# Antibody design against a HigA family antitoxin

The target was the HigA family addiction module antitoxin from Sphingomonas mesophila.

Target sequence: MSEDELPILPDHPGTVLRRRLAPFHRSTAAIARMLGLSRQTLHEIMAGKQAITPGVALRIAKLTGTSAEMWLNLQQAHDLAIARFKSRELLTKVPSLEERW

Starting antibody Fv, with each chain numbered sequentially: VH: EVQLQESGPSLVKPSQTLSLTCSVTGDSIKNSEWNWIRKFPGNKLEYMGYIEFAGLTNYNPSLKSRISITRDTSKNQYYLQLNSVTTEDTATYYCARTDYDDEIDYWGQGTTLTVSS VL: DVLMTQTPLSLPVSLGDQASISCRSSQSLLYPNVPTGLEWYLQKPGQSPKLLIYKVSNRASGVPDRFSGSGSGTDFTLKISRVEAEDLGVYYCFQSDFNPYTFGAGTKLELK

Backbone model:
Amino acid sequence: MSEDELPILPDHPGTVLRRRLAPFHRSTAAIARMLGLSRQTLHEIMAGKQAITPGVALRIAKLTGTSAEMWLNLQQAHDLAIARFKSRELLTKVPSLEERW
Amino acid sequence: EVQLQESGPSLVKPSQTLSLTCSVTGDSIKNSEWNWIRKFPGNKLEYMGYIEFAGLTNYNPSLKSRISITRDTSKNQYYLQLNSVTTEDTATYYCARTDYDDEIDYWGQGTTLTVSS
Amino acid sequence: DVLMTQTPLSLPVSLGDQASISCRSSQSLLYPNVPTGLEWYLQKPGQSPKLLIYKVSNRASGVPDRFSGSGSGTDFTLKISRVEAEDLGVYYCFQSDFNPYTFGAGTKLELK
Repeated sequence: MSEDELPILPDHPGTVLRRRLAPFHRSTAAIARMLGLSRQTLHEIMAGKQAITPGVALRIAKLTGTSAEMWLNLQQAHDLAIARFKSRELLTKVPSLEERW
Repeated sequence: EVQLQESGPSLVKPSQTLSLTCSVTGDSIKNSEWNWIRKFPGNKLEYMGYIEFAGLTNYNPSLKSRISITRDTSKNQYYLQLNSVTTEDTATYYCARTDYDDEIDYWGQGTTLTVSS
Repeated sequence: DVLMTQTPLSLPVSLGDQASISCRSSQSLLYPNVPTGLEWYLQKPGQSPKLLIYKVSNRASGVPDRFSGSGSGTDFTLKISRVEAEDLGVYYCFQSDFNPYTFGAGTKLELK
């Protein structure tokens, strides 16, 4: 990971997933089998190296009794925080067509 | 073809830190899960934890505050550190690989470590 | 933790006997349409453990067909149809469906 210059971010959804799964005491291998994912894919998601896609979010939501929207919102919040930081100079150059509202 | 070999001291004093190395040949430690398992006198096996190919770890909660598993991918080695040992940590320590089919398929020879004053 | 209870702890046999070793988990390992992470290992004196059976009933490479595994849920069995001298040692069941992974206490297969 070469992103050590980034601002303080919301937790990556993979970190949230790890935390939410911990009380069930299921192995990562078992969770991957339940989700229909390779063990490698699930490890990468939990390590924050791979994004949660809509299809994966639906599976995680079913498994954990959460909503797919929750997982996608977490992913979006994390990604947007990174994008805001990286684009902050560029955005000063983008005009607004709206005055208010 | 895959080979694992444990190395480290055979004797450690109580309250010290146990440190072991697993050297791997025939596979890259980036690819799989790499485990530490120990066998106590009396033949009881205990699973200690793993480091997976992305570098995250999972530890037996019974060891959580004392265990650390790390790796050096350039040397193709991974390591066990167990802090604040007691005589109850006397065991044969094994490193082992978990394959893509979730099997622990290759084990090292084991190294016996005695904790004694 | 998931407790894996093996019985018997010692199993004296004559060569050619059938042997049967039981492993019971304290929680069900059954999940619909998901393979169960239940394994059997043999450790011969002076050797490292070796995988015999994975996912309840699949023989690992090179394991003779006199070894068979079965079971579901909480109850699992390893059978050896005709014990040979090379089969002597300590047998362990092992579960990898729950953290932490846990082994049974072992069953020593030994000659009478």

All structures and binding effects described here were computed, and none was measured in an experiment.

## CDR-L3 and the target's H25–S27 loop

The first variant, light-chain D97Q, was predicted to bind far more weakly than the starting design. In CDR-L3 of the parent, D97 formed a salt bridge with the target's R33 and a backbone-to-backbone hydrogen bond with its S27. The variant could not be placed reliably on the target, so its contacts were unknown. Glutamine is longer and uncharged, and the lost charge pairing was a plausible cause.

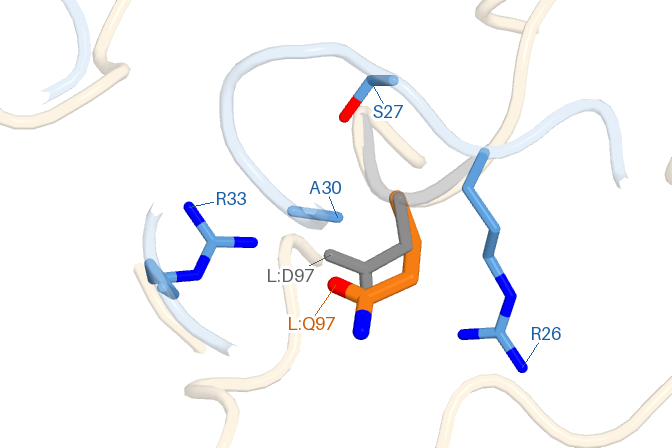
Light-chain D97Q overlaid on the parent's pose near the target's R26, S27, A30 and R33, with the old side chain in gray, the new one in orange and target residues in blue. Each close-up shows one of several predicted models, with close polar atoms joined by dashes; only those that persist from model to model count as bonds in the text.

Next door but one, light-chain N99L left predicted affinity about the same, and the parent was kept. Asparagine had hydrogen-bonded to the backbone of the target's R26 and rested against S27. Leucine gave up that bond but lay against both residues, while the main-chain bond to the target's H25 survived. Nonpolar contact may have compensated for the lost polar one.

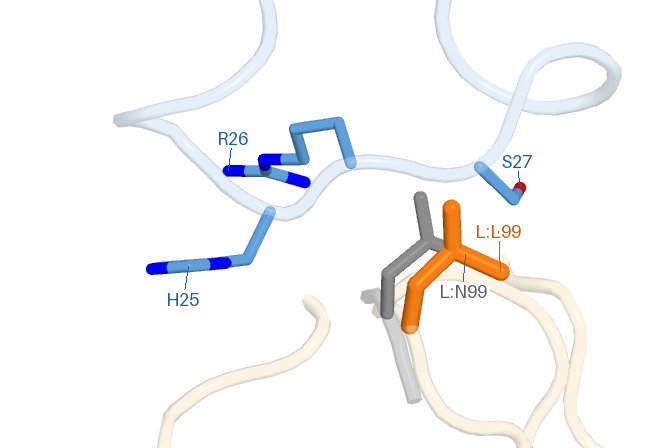
Light-chain N99L beside the target's H25, R26 and S27.

Light-chain F98D was predicted to weaken binding severely. The phenylalanine had leaned on the target's R26, and an aromatic ring is a good partner for the flat, positively charged end of an arginine. Aspartate offered an opposite charge but much less surface. No dependable pose emerged to show what it did there.

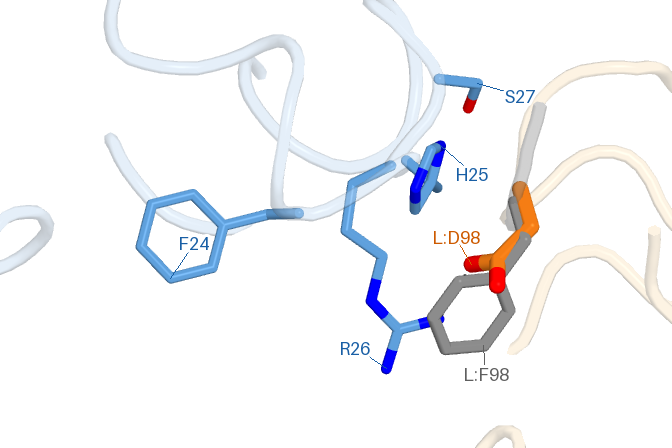
Light-chain F98D with the target's F24, H25, R26 and S27.

## CDR-L1 and the target's R33

With light-chain P35D, predicted affinity was higher, and this variant became the parent. The CDR-L1 proline had touched the target's R33 and hydrogen-bonded to it through the backbone. Aspartate kept the bond and lost the close packing. It formed no salt bridge, so the contacts did not explain the gain. A negative charge near an arginine-rich surface may have helped at longer range, or the loop may have settled better without proline.

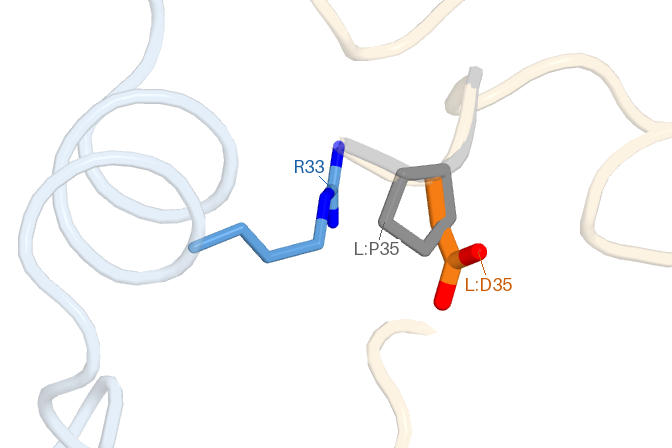
Light-chain P35D next to the target's R33.

In the same loop, light-chain G37I was predicted to diminish binding and was dropped. Glycine had only grazed the target's R33. Isoleucine pressed against both A29 and R33, and light-chain D97 gained a further backbone hydrogen bond to the target's S27. Added contact was therefore no guarantee of improvement. The branched side chain may have crowded the site or strained a backbone shape that suited glycine.

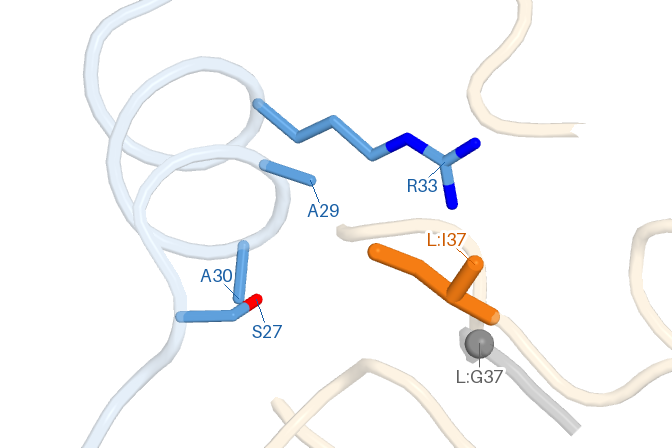
Light-chain G37I among the target's S27, A29, A30 and R33.

## Side chains facing the target's H43, R33 and R26

The predicted effect of heavy-chain Y50W, in CDR-H2, was negative. Tyrosine and tryptophan both sat against the target's H43, so the contacts offered no clear explanation. The larger ring may have fitted less well. It also lacked the hydroxyl with which tyrosine could form hydrogen bonds, as it had with the target's T28 in the starting design.

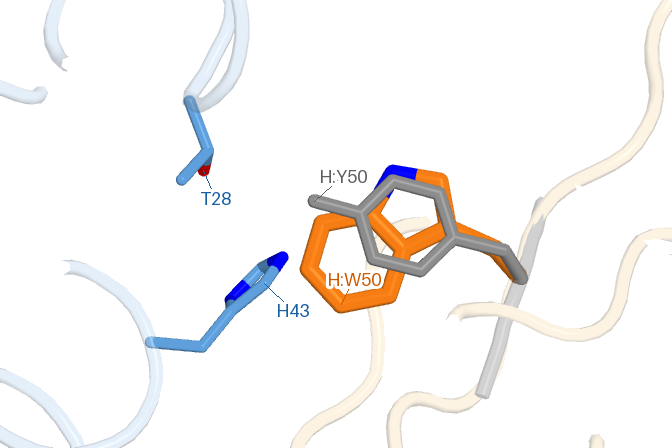
Heavy-chain Y50W near the target's T28 and H43.

Light-chain D97P lowered predicted affinity sharply. The parent's aspartate still linked the target's S27 backbone and R33 side chain, whereas the variant had no trustworthy pose. Proline, like glutamine, could not pair with the arginine's charge, and its ring may also have distorted the main chain beside S27.

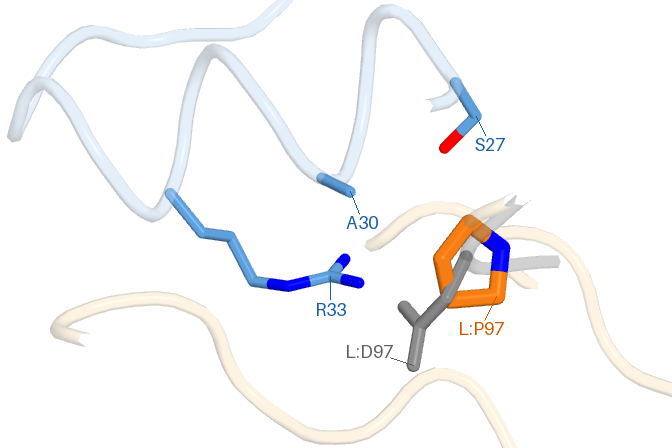
Light-chain D97P overlaid on the parent's pose, with the target's S27, A30 and R33.

The light-chain F98E variant was predicted to bind more weakly than the parent. Glutamate stayed against the target's R26, as phenylalanine had, and added a salt bridge to it. A charged group has to shed water to make such a pair, and here the pair apparently repaid less than the aromatic ring had provided.

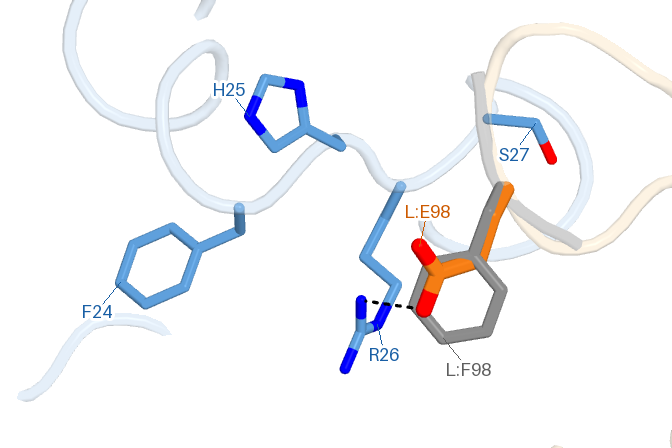
Light-chain F98E with the target's F24, H25, R26 and S27.

Light-chain F98D was then tried in the parent carrying P35D, and its predicted effect was strongly negative. This time a pose was available, in which aspartate formed a salt bridge with the target's R26 but lost the ring's packing. New contacts from heavy-chain D102 to the target's R39 and from light-chain Y31 to R26 did not rescue it. The order of phenylalanine, then glutamate, then aspartate suggested that covering R26 mattered more than matching its charge.

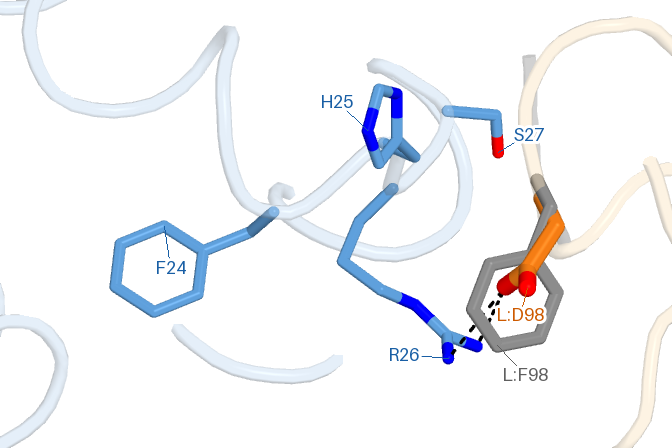
Light-chain F98D in the P35D background, beside the target's F24, H25, R26 and S27.

Back in CDR-L1, light-chain G37N was predicted to weaken binding. Asparagine made real contact with the target's R33, which glycine had scarcely reached. Since a polar and a nonpolar replacement had both added contact and both fared worse, the likelier problem was limited room or a need for glycine's flexibility.

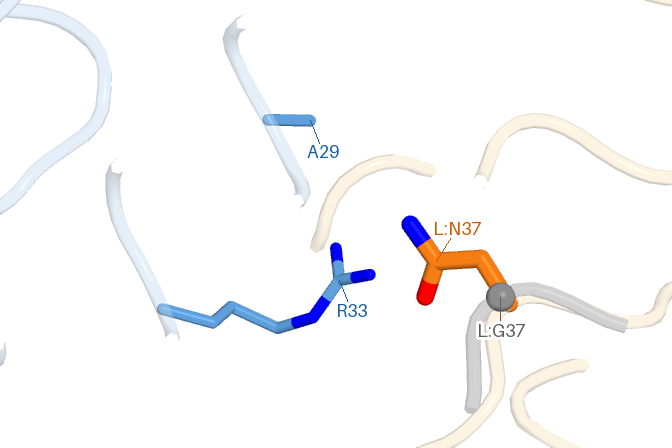
Light-chain G37N near the target's A29 and R33.

For light-chain D97N, predicted affinity was much lower, and no convincing pose was found. Asparagine is almost the same size as aspartate and could in principle have kept the backbone bond to the target's S27, but it could not form the salt bridge with R33. Of the replacements at this position, it pointed most directly to the negative charge as the essential feature.

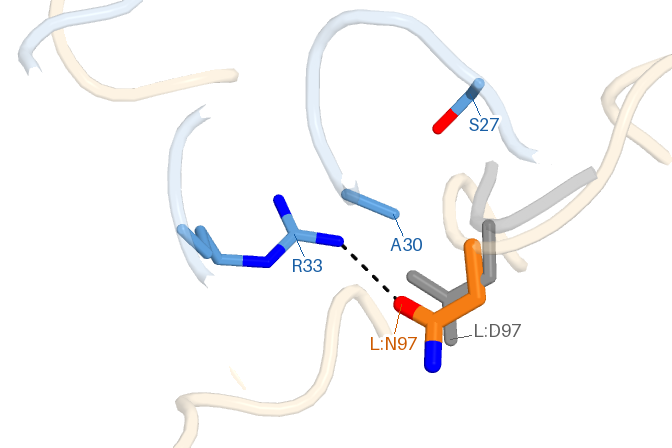
Light-chain D97N with the target's S27, A30 and R33.

## CDR-H2 and the light-chain tyrosines

Heavy-chain E52S was predicted to strengthen binding, and it was carried forward alongside light-chain P35D. Glutamate had rested on the target's H43 without forming a salt bridge, and serine kept that contact. Around it, heavy-chain A54 gained contact with the target's H43 and E44, and heavy-chain L56 reached the target's R18. The smaller residue probably let CDR-H2 settle closer, and removing a negative charge from the neighborhood of E44 may also have helped.

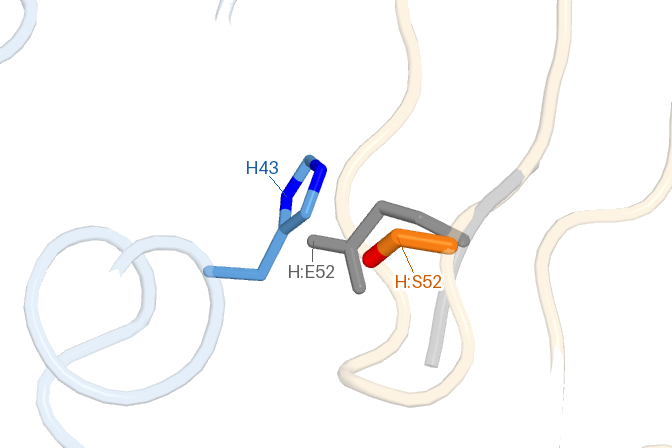
Heavy-chain E52S against the target's H43.

Light-chain Y101E made essentially no difference to predicted binding and was not retained. The CDR-L3 tyrosine had lain against the target's S27, which glutamate only brushed. Light-chain N99 also lost its contact with S27 and its hydrogen bond to the R26 backbone, while heavy-chain Y50 regained a hydrogen bond to the target's T28. These shifts may have offset each other.

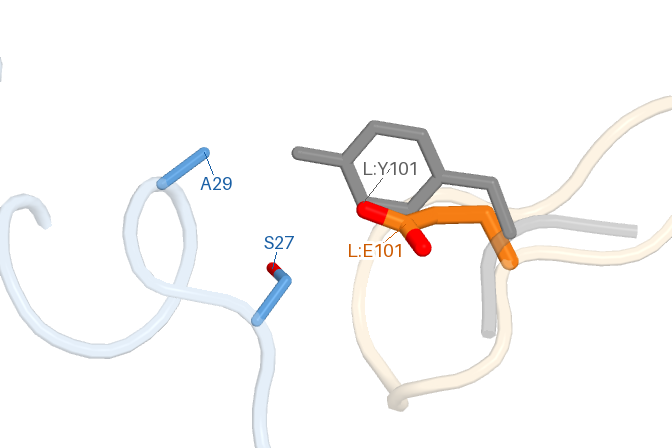
Light-chain Y101E near the target's S27 and A29.

The heavy-chain F53N variant was predicted to bind more tightly and became the new parent. In CDR-H2, phenylalanine had spread across the target's R39, Q40 and H43. Asparagine touched only Q40 but hydrogen-bonded to its backbone. Meanwhile, heavy-chain E33 moved into closer contact with H43, and heavy-chain Y50 gained a hydrogen bond to the same histidine. This polar stretch of helix seemed to suit a compact amide, perhaps partly because removing the ring gave neighboring residues better access.

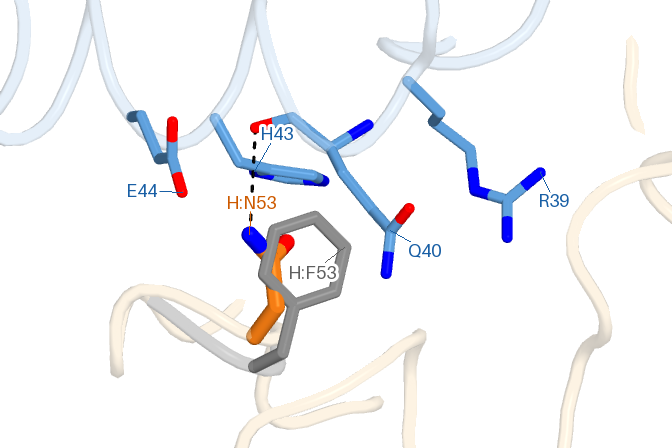
Heavy-chain F53N with the target's R39, Q40, H43 and E44.

With light-chain Y31F, predicted affinity stayed roughly level, so tyrosine was kept. Both rings lay against the target's M34 from CDR-L1. Methionine pairs well with aromatic surfaces, and the hydroxyl apparently contributed little.

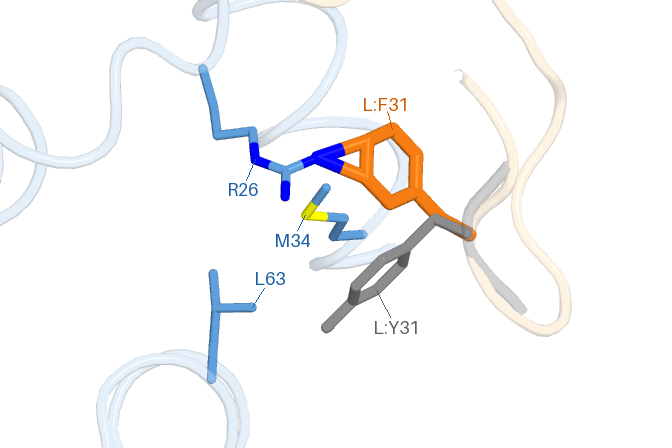
Light-chain Y31F among the target's R26, M34 and L63.

## The resulting interface

The best design combined light-chain P35D with heavy-chain E52S and F53N. It was predicted to bind far more tightly than the starting antibody, and its interface was modelled with confidence.

Final sequence: VH: EVQLQESGPSLVKPSQTLSLTCSVTGDSIKNSEWNWIRKFPGNKLEYMGYISNAGLTNYNPSLKSRISITRDTSKNQYYLQLNSVTTEDTATYYCARTDYDDEIDYWGQGTTLTVSS VL: DVLMTQTPLSLPVSLGDQASISCRSSQSLLYPNVDTGLEWYLQKPGQSPKLLIYKVSNRASGVPDRFSGSGSGTDFTLKISRVEAEDLGVYYCFQSDFNPYTFGAGTKLELK

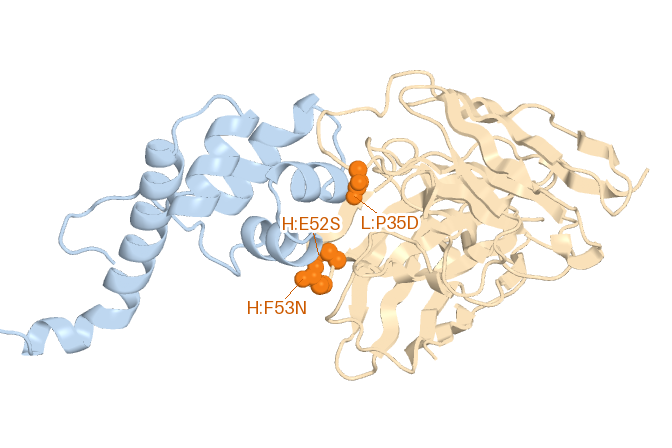
The whole final complex, with the target in pale blue, the antibody in pale orange and the side chains that differ from the start as orange spheres.

## What this target wanted from a binder

On the light-chain side, the predictions favored aspartate at position 97, paired with the target's R33, and phenylalanine at 98, covering R26. These were the most sensitive positions tested, and the results argued against neutralizing the first or making the second acidic. They also favored aspartate over proline at light-chain 35, and glycine over larger residues at 37. Light-chain 31 accepted either aromatic ring tried against the target's M34, while 99 tolerated leucine and 101 glutamate without predicted gain.

On the heavy-chain side, the predictions favored small polar residues facing the target's Q40–E44 stretch, with serine at 52 and asparagine at 53, and tyrosine rather than tryptophan at 50. Heavy-chain E33 formed a salt bridge with the target's R39, heavy-chain D102 did so with R33 and R39, and heavy-chain L56 lay against R18, M46 and A47. None of these was varied, so their importance was inferred from the structure alone.

Overall, the predictions favored keeping the acidic partners of the target's R33 and R39, an aromatic face on its R26, and compact hydrogen-bonding groups near its H43. They argued against adding bulk merely to gain contact, and against assuming that every target arginine was best met with an acid.